# Reshaping a nanobody against Oligoflexus acylphosphatase

Target, acylphosphatase from Oligoflexus: MGKVAKRYYFKGRVQGVGFRYHTHSIAAAFPVQGFVQNLPDGRVEMHAEGEEEVLAALVEAIQDRFTGYIHSYEVQDVTALQLKGFEIRR

Starting nanobody, numbered sequentially along the chain: QVQLQESGGGLVQAGGSLRLSCAVSGIPVSLILNYWYRQAPGKQRELVAIIFLGGSTYYADSAKGRFTISRDNTKNTVYLQMDNLKPEDTAVYYCNAVYLFNSYWGQGTQVTVSS

Here is the predicted structure of the unmutated complex.
Amino acid sequence: MGKVAKRYYFKGRVQGVGFRYHTHSIAAAFPVQGFVQNLPDGRVEMHAEGEEEVLAALVEAIQDRFTGYIHSYEVQDVTALQLKGFEIRR
Amino acid sequence: QVQLQESGGGLVQAGGSLRLSCAVSGIPVSLILNYWYRQAPGKQRELVAIIFLGGSTYYADSAKGRFTISRDNTKNTVYLQMDNLKPEDTAVYYCNAVYLFNSYWGQGTQVTVSS
């Protein structure tokens, strides 16, 4: 029972720079499910399900890959959607 | 140009230890996100450990408590210390570096753990 679901909202130079593509590639290395998509307000939303330690490592890998691009992010605990993979949504 | 060279693999008895090295040239190790992966015969390549830019670490469940990733900025080298080795740890181990959206791989080093 260690699995949680979280929603992340990344702000900064995060659209038009391959953010969703690289995030998908990074997430593939972790035991996580979820999705990533652009929001109309310029943010990128990521939904991720997995153990809390794993989600923390995923976010740290994303921040390291995008050093200088992410200005801030917000995180919310959410209800799991029980997704089977990690996908890019439009 | 960025190059990675793994070393330190070999044959070891179960319960033994090995230290893998990944010598990095072309870029300081302090600027890269370093991964260790492994691939056993007939299996998919799997993540073993990460060392992040800030020095924090992550381990896959199969490595937790037995393996330690570290780096030495003066030798420009990343290490994977592997203790209490088991036959299921037998694989080719690969060093991977990520820098400026590019991914660089070493050639791999074979680790064989006999029972």

Every structure here, and every gain, loss or tie in binding, is computed rather than measured.

## Round 1: leucine 53 to threonine

Is this nanobody replacement predicted to strengthen or weaken binding?

Prediction: Weaken it. In CDR2, Leu53 rests against the target's Asp64 and hydrogen-bonds to it through the backbone. Threonine keeps both interactions and adds a hydrogen bond, so the contacts don't explain the loss. The starting design remains the incumbent, the best so far.

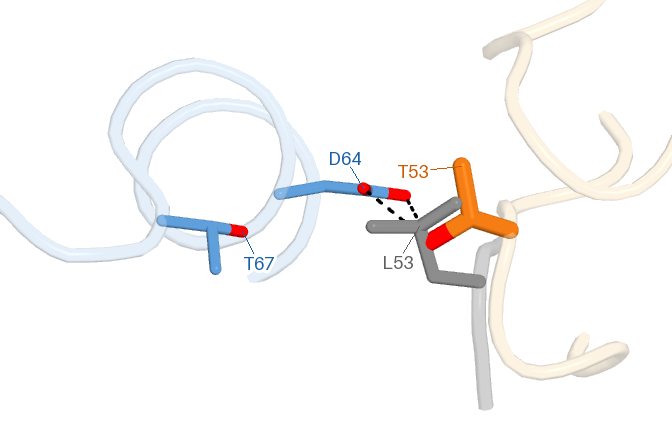
Leucine 53 to threonine near target Asp64 and Thr67, with the old side chain gray, the new one orange and target residues blue. Dashes in these pictures mark polar contacts in a single prediction; a bond that most other predictions lack is treated as absent in the text.

## Round 2: leucine 100 to glycine

Is there any binding benefit from this replacement?

Prediction: No benefit, no harm. Leu100, in CDR3, has no stable target contact, and glycine only grazes the target's Arg65. The incumbent stays.

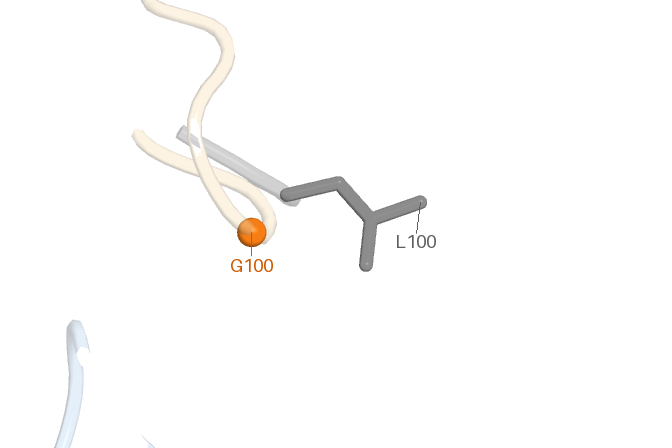
Leucine 100 to glycine, with no target residue close enough to draw.

## Round 3: leucine 33 to asparagine, leucine 53 to asparagine, tyrosine 58 to phenylalanine, valine 98 to tryptophan

Does binding drop with these replacements?

Prediction: Yes, sharply. The original residues touch the target's Ala61 (Leu33), Asp64 (Leu53), Phe30, Val54 and Ala57 (Tyr58), and Arg65 (Val98). The variant has no reliable modelled pose, and no single replacement can be blamed.

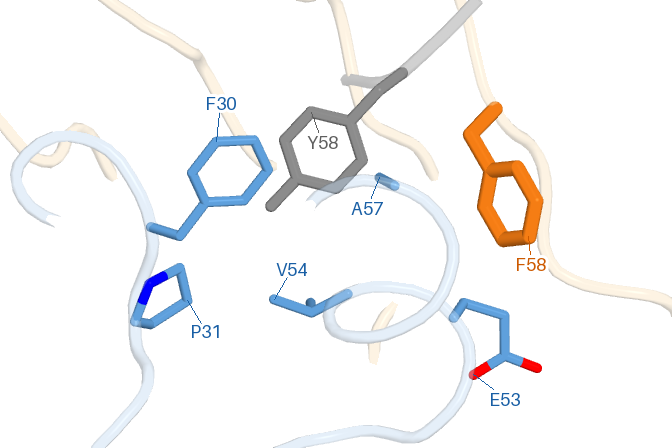
Tyrosine 58 to phenylalanine near target Phe30, Val54 and Ala57.

## Round 4: leucine 53 to aspartate

Will the target be bound less tightly?

Prediction: Yes, far less tightly. No convincing complex emerges. Aspartate would put a negative charge beside the target's Asp64, so repulsion probably compounds the loss of leucine.

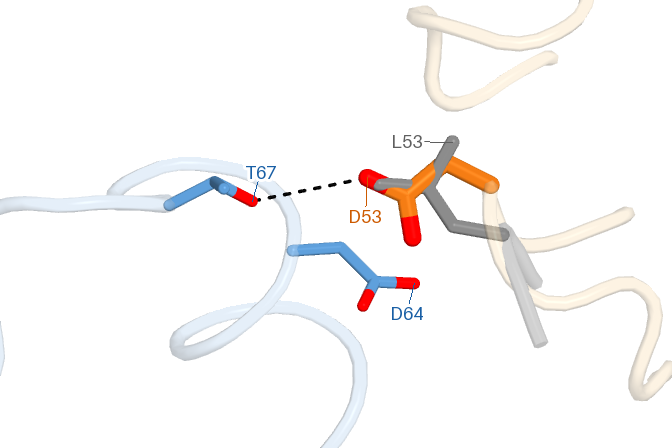
Leucine 53 to aspartate near target Asp64 and Thr67.

## Round 5: phenylalanine 101 to lysine

Can I order this variant without worrying about losing binding?

Prediction: No, binding likely plummets. CDR3's Phe101 nestles among the target's His22, Arg65, Phe66 and Tyr69. Lysine leaves the pose uncertain, plausibly because it takes a ring from an aromatic cluster and brings positive charge near Arg65.

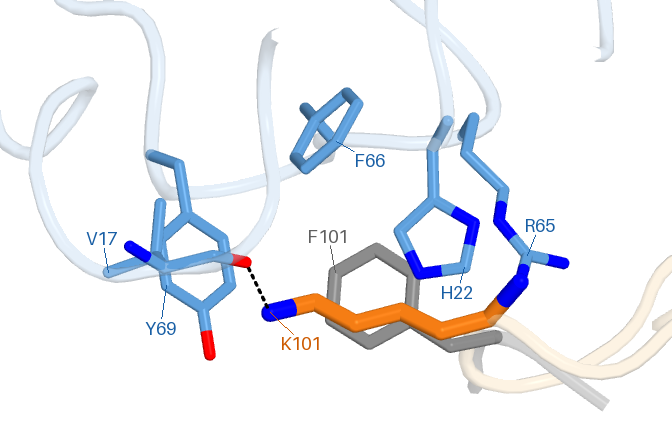
Phenylalanine 101 to lysine near target His22, Arg65, Phe66 and Tyr69.

## Round 6: phenylalanine 52 to aspartate, leucine 53 to methionine, serine 56 to phenylalanine, valine 98 to tyrosine

Relative to the incumbent, would these replacements raise or lower binding?

Prediction: Lower it greatly, with no dependable pose. In the incumbent, Phe52 covers the target's Ala57, Glu60, Ala61 and Asp64, while Ser56 hydrogen-bonds to Glu60. Aspartate beside two acids is a suspect, though it is not tested alone.

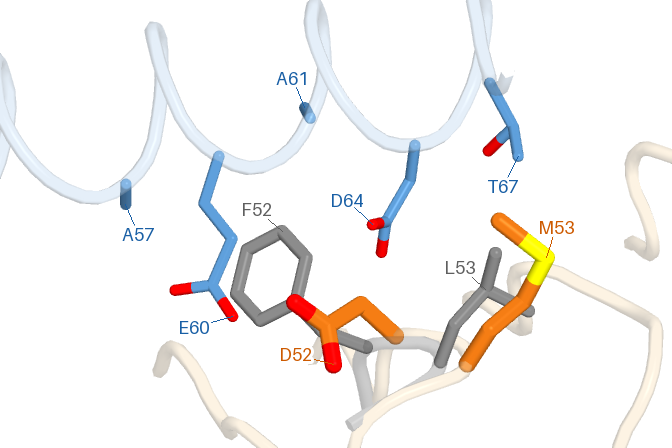
Phenylalanine 52 to aspartate and leucine 53 to methionine, overlaid on the earlier pose near target Glu60 and Asp64.

## Round 7: tyrosine 35 to asparagine

Does this replacement strengthen or weaken binding?

Prediction: It weakens it. CDR1's Tyr35 just brushes the target's Ala61, and asparagine makes no lasting contact. Leu100 and Phe101 gain backbone hydrogen bonds to target Arg65, but Phe101 stops leaning on it. Tyrosine may help shape the binding surface.

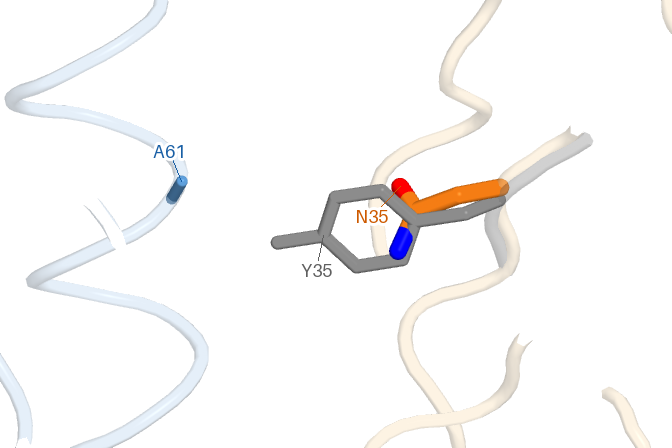
Tyrosine 35 to asparagine near target Ala61.

## Round 8: phenylalanine 52 to arginine

Does binding benefit from this replacement?

Prediction: No, it's a severe liability. Arginine could in principle pair with the target's Glu60 or Asp64, yet no credible pose results. The flat ring lying over target Ala57 and Ala61 seems to matter more than charge pairing.

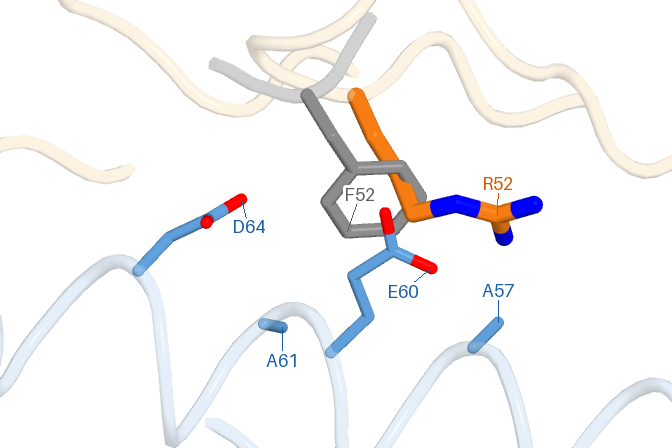
Phenylalanine 52 to arginine near target Ala57, Glu60, Ala61 and Asp64.

## Round 9: tyrosine 58 to methionine

Does binding drop with this variant?

Prediction: Yes, steeply, and the pose becomes uncertain. CDR2's Tyr58 sits on a hydrophobic patch formed by the target's Phe30, Val54 and Ala57. Methionine is hydrophobic too, but may lack the breadth and rigidity to cover it.

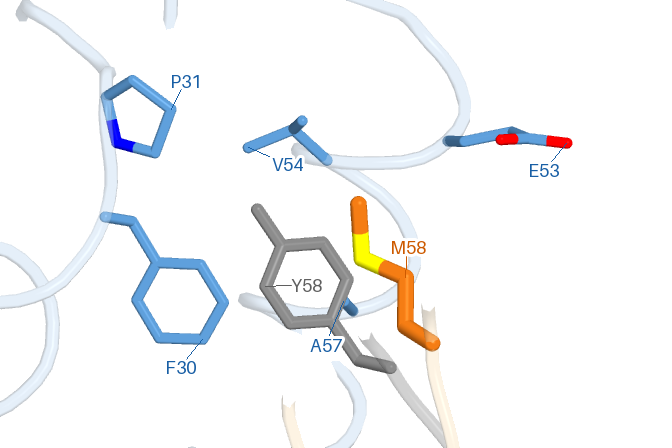
Tyrosine 58 to methionine near target Phe30, Val54 and Ala57.

## Round 10: isoleucine 50 to leucine, phenylalanine 52 to serine, tyrosine 58 to leucine, valine 98 to isoleucine

Will this variant hold the target less tightly?

Prediction: Yes, less tightly. The nanobody shifts. Leu50 keeps the target's Phe30 and adds Ala61, Leu58 and Ile98 keep their predecessors' partners, and Ser52 trades broad ring contact for a hydrogen bond to Glu60.

Framework Lys64 loses its salt bridge to target Glu53, and Phe101 leaves His22 and Arg65. New contacts from Leu33 and Ser56 apparently fail to compensate.

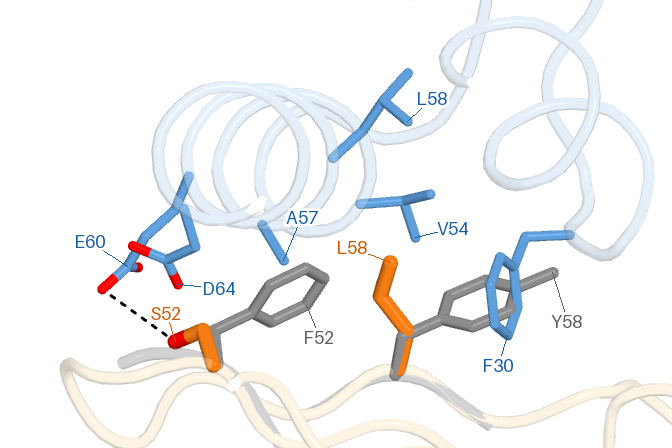
Tyrosine 58 to leucine and phenylalanine 52 to serine near target Phe30, Val54, Ala57 and Glu60, with the old binder overlaid on the new pose.

## Round 11: glycine 54 to serine

Can I make this replacement without sacrificing binding?

Prediction: Yes, binding should improve. CDR2's Gly54 has no persistent target contact, whereas serine hydrogen-bonds to the target's Glu60. A small hydroxyl donor suits a carboxylate, which likely explains the gain. Elsewhere, Leu33 reaches target Asp64, and Phe101 gives up His22 while gaining a backbone hydrogen bond to Arg65. This variant becomes the incumbent.

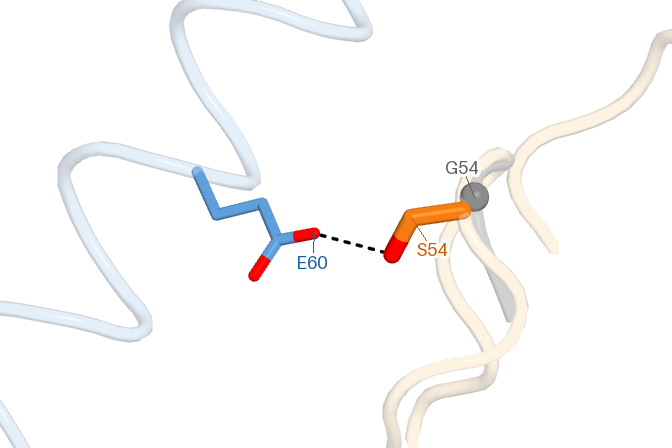
Glycine 54 to serine near target Glu60.

## Round 12: tyrosine 58 to leucine

Would this replacement raise or lower the incumbent's binding?

Prediction: Lower it drastically, leaving no trustworthy pose. As with methionine, hydrophobicity alone seems insufficient against the target's Phe30, Val54 and Ala57. Leucine does reach them in round 10, but with other replacements and a shifted pose.

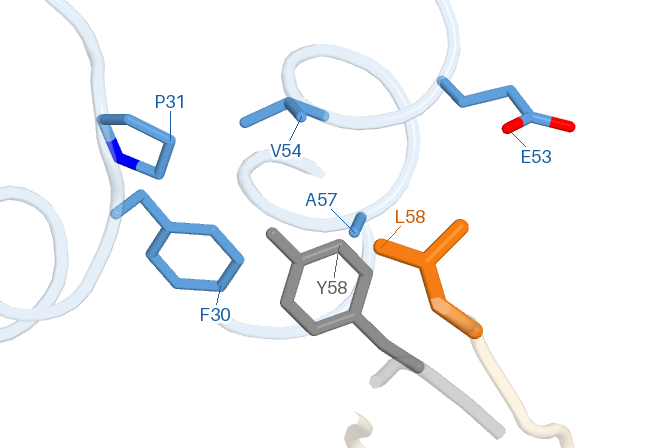
Tyrosine 58 to leucine near target Phe30, Val54 and Ala57.

## Round 13: asparagine 102 to glycine

Does this replacement strengthen or weaken binding?

Prediction: Neither; it stays about the same. Both residues at this CDR3 position lack steady target contact, although neighboring Phe101 stops resting on the target's Arg65. The incumbent stays.

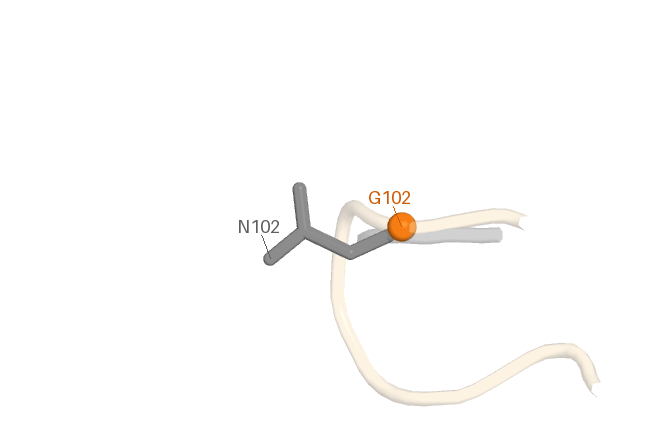
Asparagine 102 to glycine, with no target residue near enough to show.

## Round 14: tyrosine 35 to asparagine, serine 56 to glycine, tyrosine 58 to asparagine, phenylalanine 101 to serine

Is there any benefit from this combination?

Prediction: None. It's a major liability, and the complex cannot be placed reliably. Three aromatic rings disappear, along with the hydroxyl linking Ser56 to the target's Glu60. Earlier rounds suggest each ring matters, but their shares here are unknown.

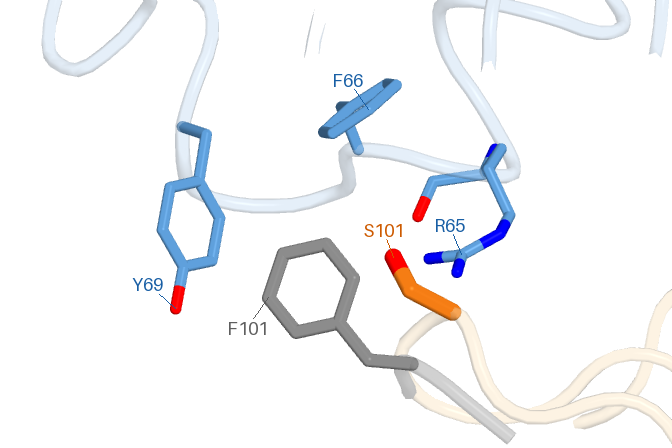
Phenylalanine 101 to serine, overlaid on the earlier pose near target Arg65, Phe66 and Tyr69.

## Round 15: leucine 31 to arginine, serine 56 to asparagine, valine 98 to leucine, tyrosine 99 to lysine

Does binding drop with this set?

Prediction: No, it climbs. Position 31 still has no steady target contact. Asn56 only skims the target's Glu60, where serine made a hydrogen bond. Leu98 keeps valine's contact with Arg65, which Lys99 now brushes.

In CDR3, Leu100 gains a backbone-to-backbone hydrogen bond with target Arg65 and meets Phe66 and Tyr69, while Phe101 lets go of Arg65 and Phe66. That rearrangement may drive the gain, but no replacement earns individual credit. All four enter the incumbent.

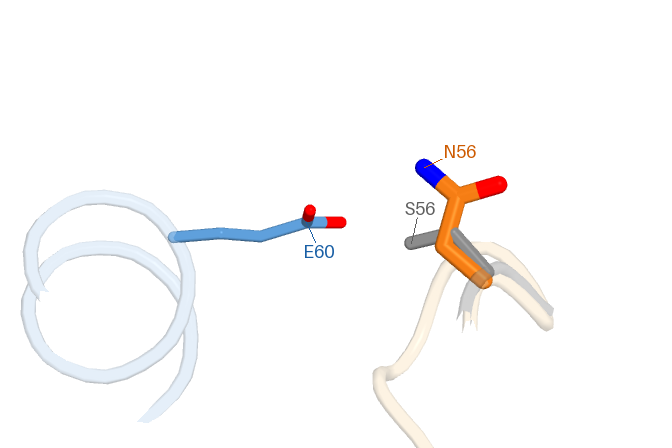
Serine 56 to asparagine near target Glu60.

## Round 16: leucine 98 to phenylalanine

Will the target be held less tightly?

Prediction: No, more tightly. Both side chains lie against the target's Arg65, but an aromatic face may suit arginine better, offering broader contact and possibly cation–π attraction. Phe101 regains target Phe66, while Leu100 loses it and its backbone hydrogen bonding to Arg65. Phe98 joins the incumbent.

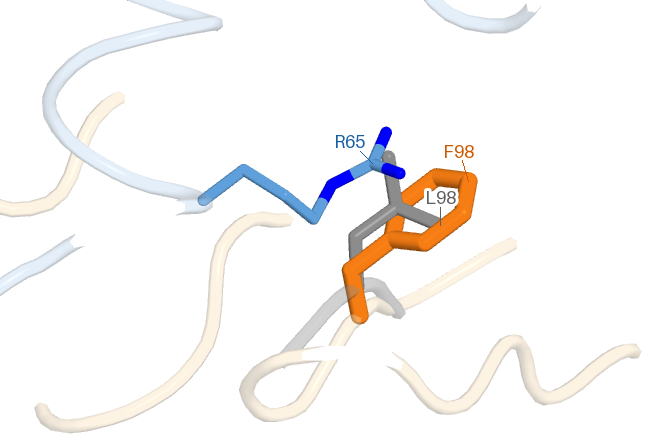
Leucine 98 to phenylalanine near target Arg65.

## Round 17: tyrosine 35 to leucine

Can I order this one without risking binding?

Prediction: No, binding likely falls sharply, and the pose is unresolved. Tyr35 only lightly touches the target's Ile26, Ala61 and Arg65, too little to explain the loss. Since asparagine also fares worse, tyrosine may support the surrounding interface.

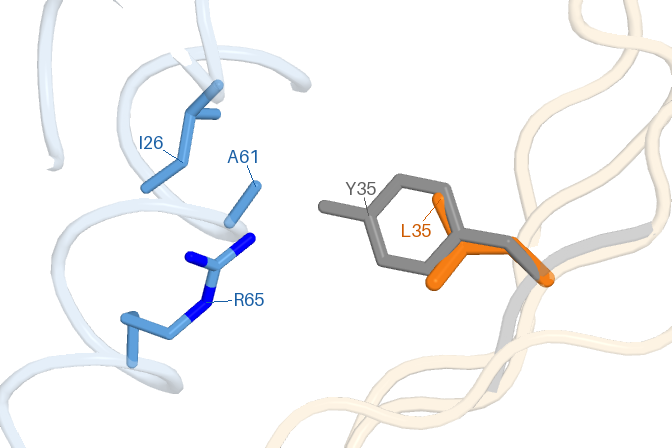
Tyrosine 35 to leucine, overlaid on the earlier pose near target Ile26, Ala61 and Arg65.

## What this target wants from a binder

The best design comes from round 16 and carries Arg31, Ser54, Asn56, Phe98 and Lys99. Its modelled interface is confident, and it is predicted to bind far better than the start.

Final nanobody: QVQLQESGGGLVQAGGSLRLSCAVSGIPVSRILNYWYRQAPGKQRELVAIIFLSGNTYYADSAKGRFTISRDNTKNTVYLQMDNLKPEDTAVYYCNAFKLFNSYWGQGTQVTVSS

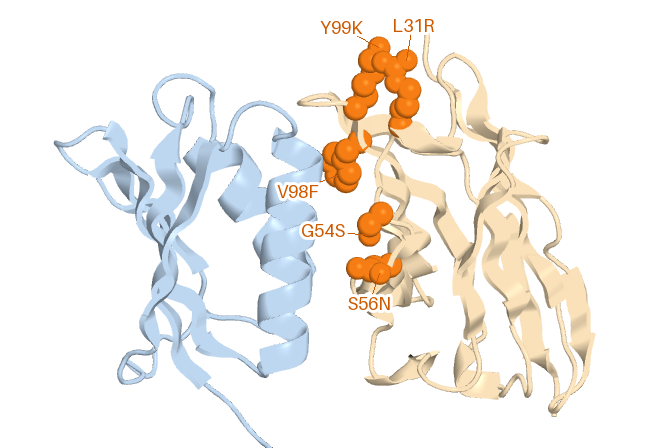
The final complex, with the target pale blue, the binder pale orange and side chains that differ from the start as orange spheres.

The predictions favor aromatic side chains on this largely helical site: the binder's Phe52 over target Ala57 and Ala61, Tyr58 on Phe30, Val54 and Ala57, Phe98 against Arg65, and Phe101 among His22, Phe66 and Tyr69. They also favor keeping Tyr35, despite its light contact.

Neutral hydrogen-bond donors suit the target's Glu60, which both Ser54 and Asn56 engage in the final model. Leucine is preferred at binder position 53, beside target Asp64. Completing the interface, Leu33 meets target Ala61 and Asp64, Ile50 meets Phe30, framework Tyr37 and Leu47 meet Ala29, and Lys64 pairs with Glu53.

The predictions argue against an acid at binder position 53, a positive charge at 52 or 101, and aliphatic stand-ins for the tyrosines at 35 and 58.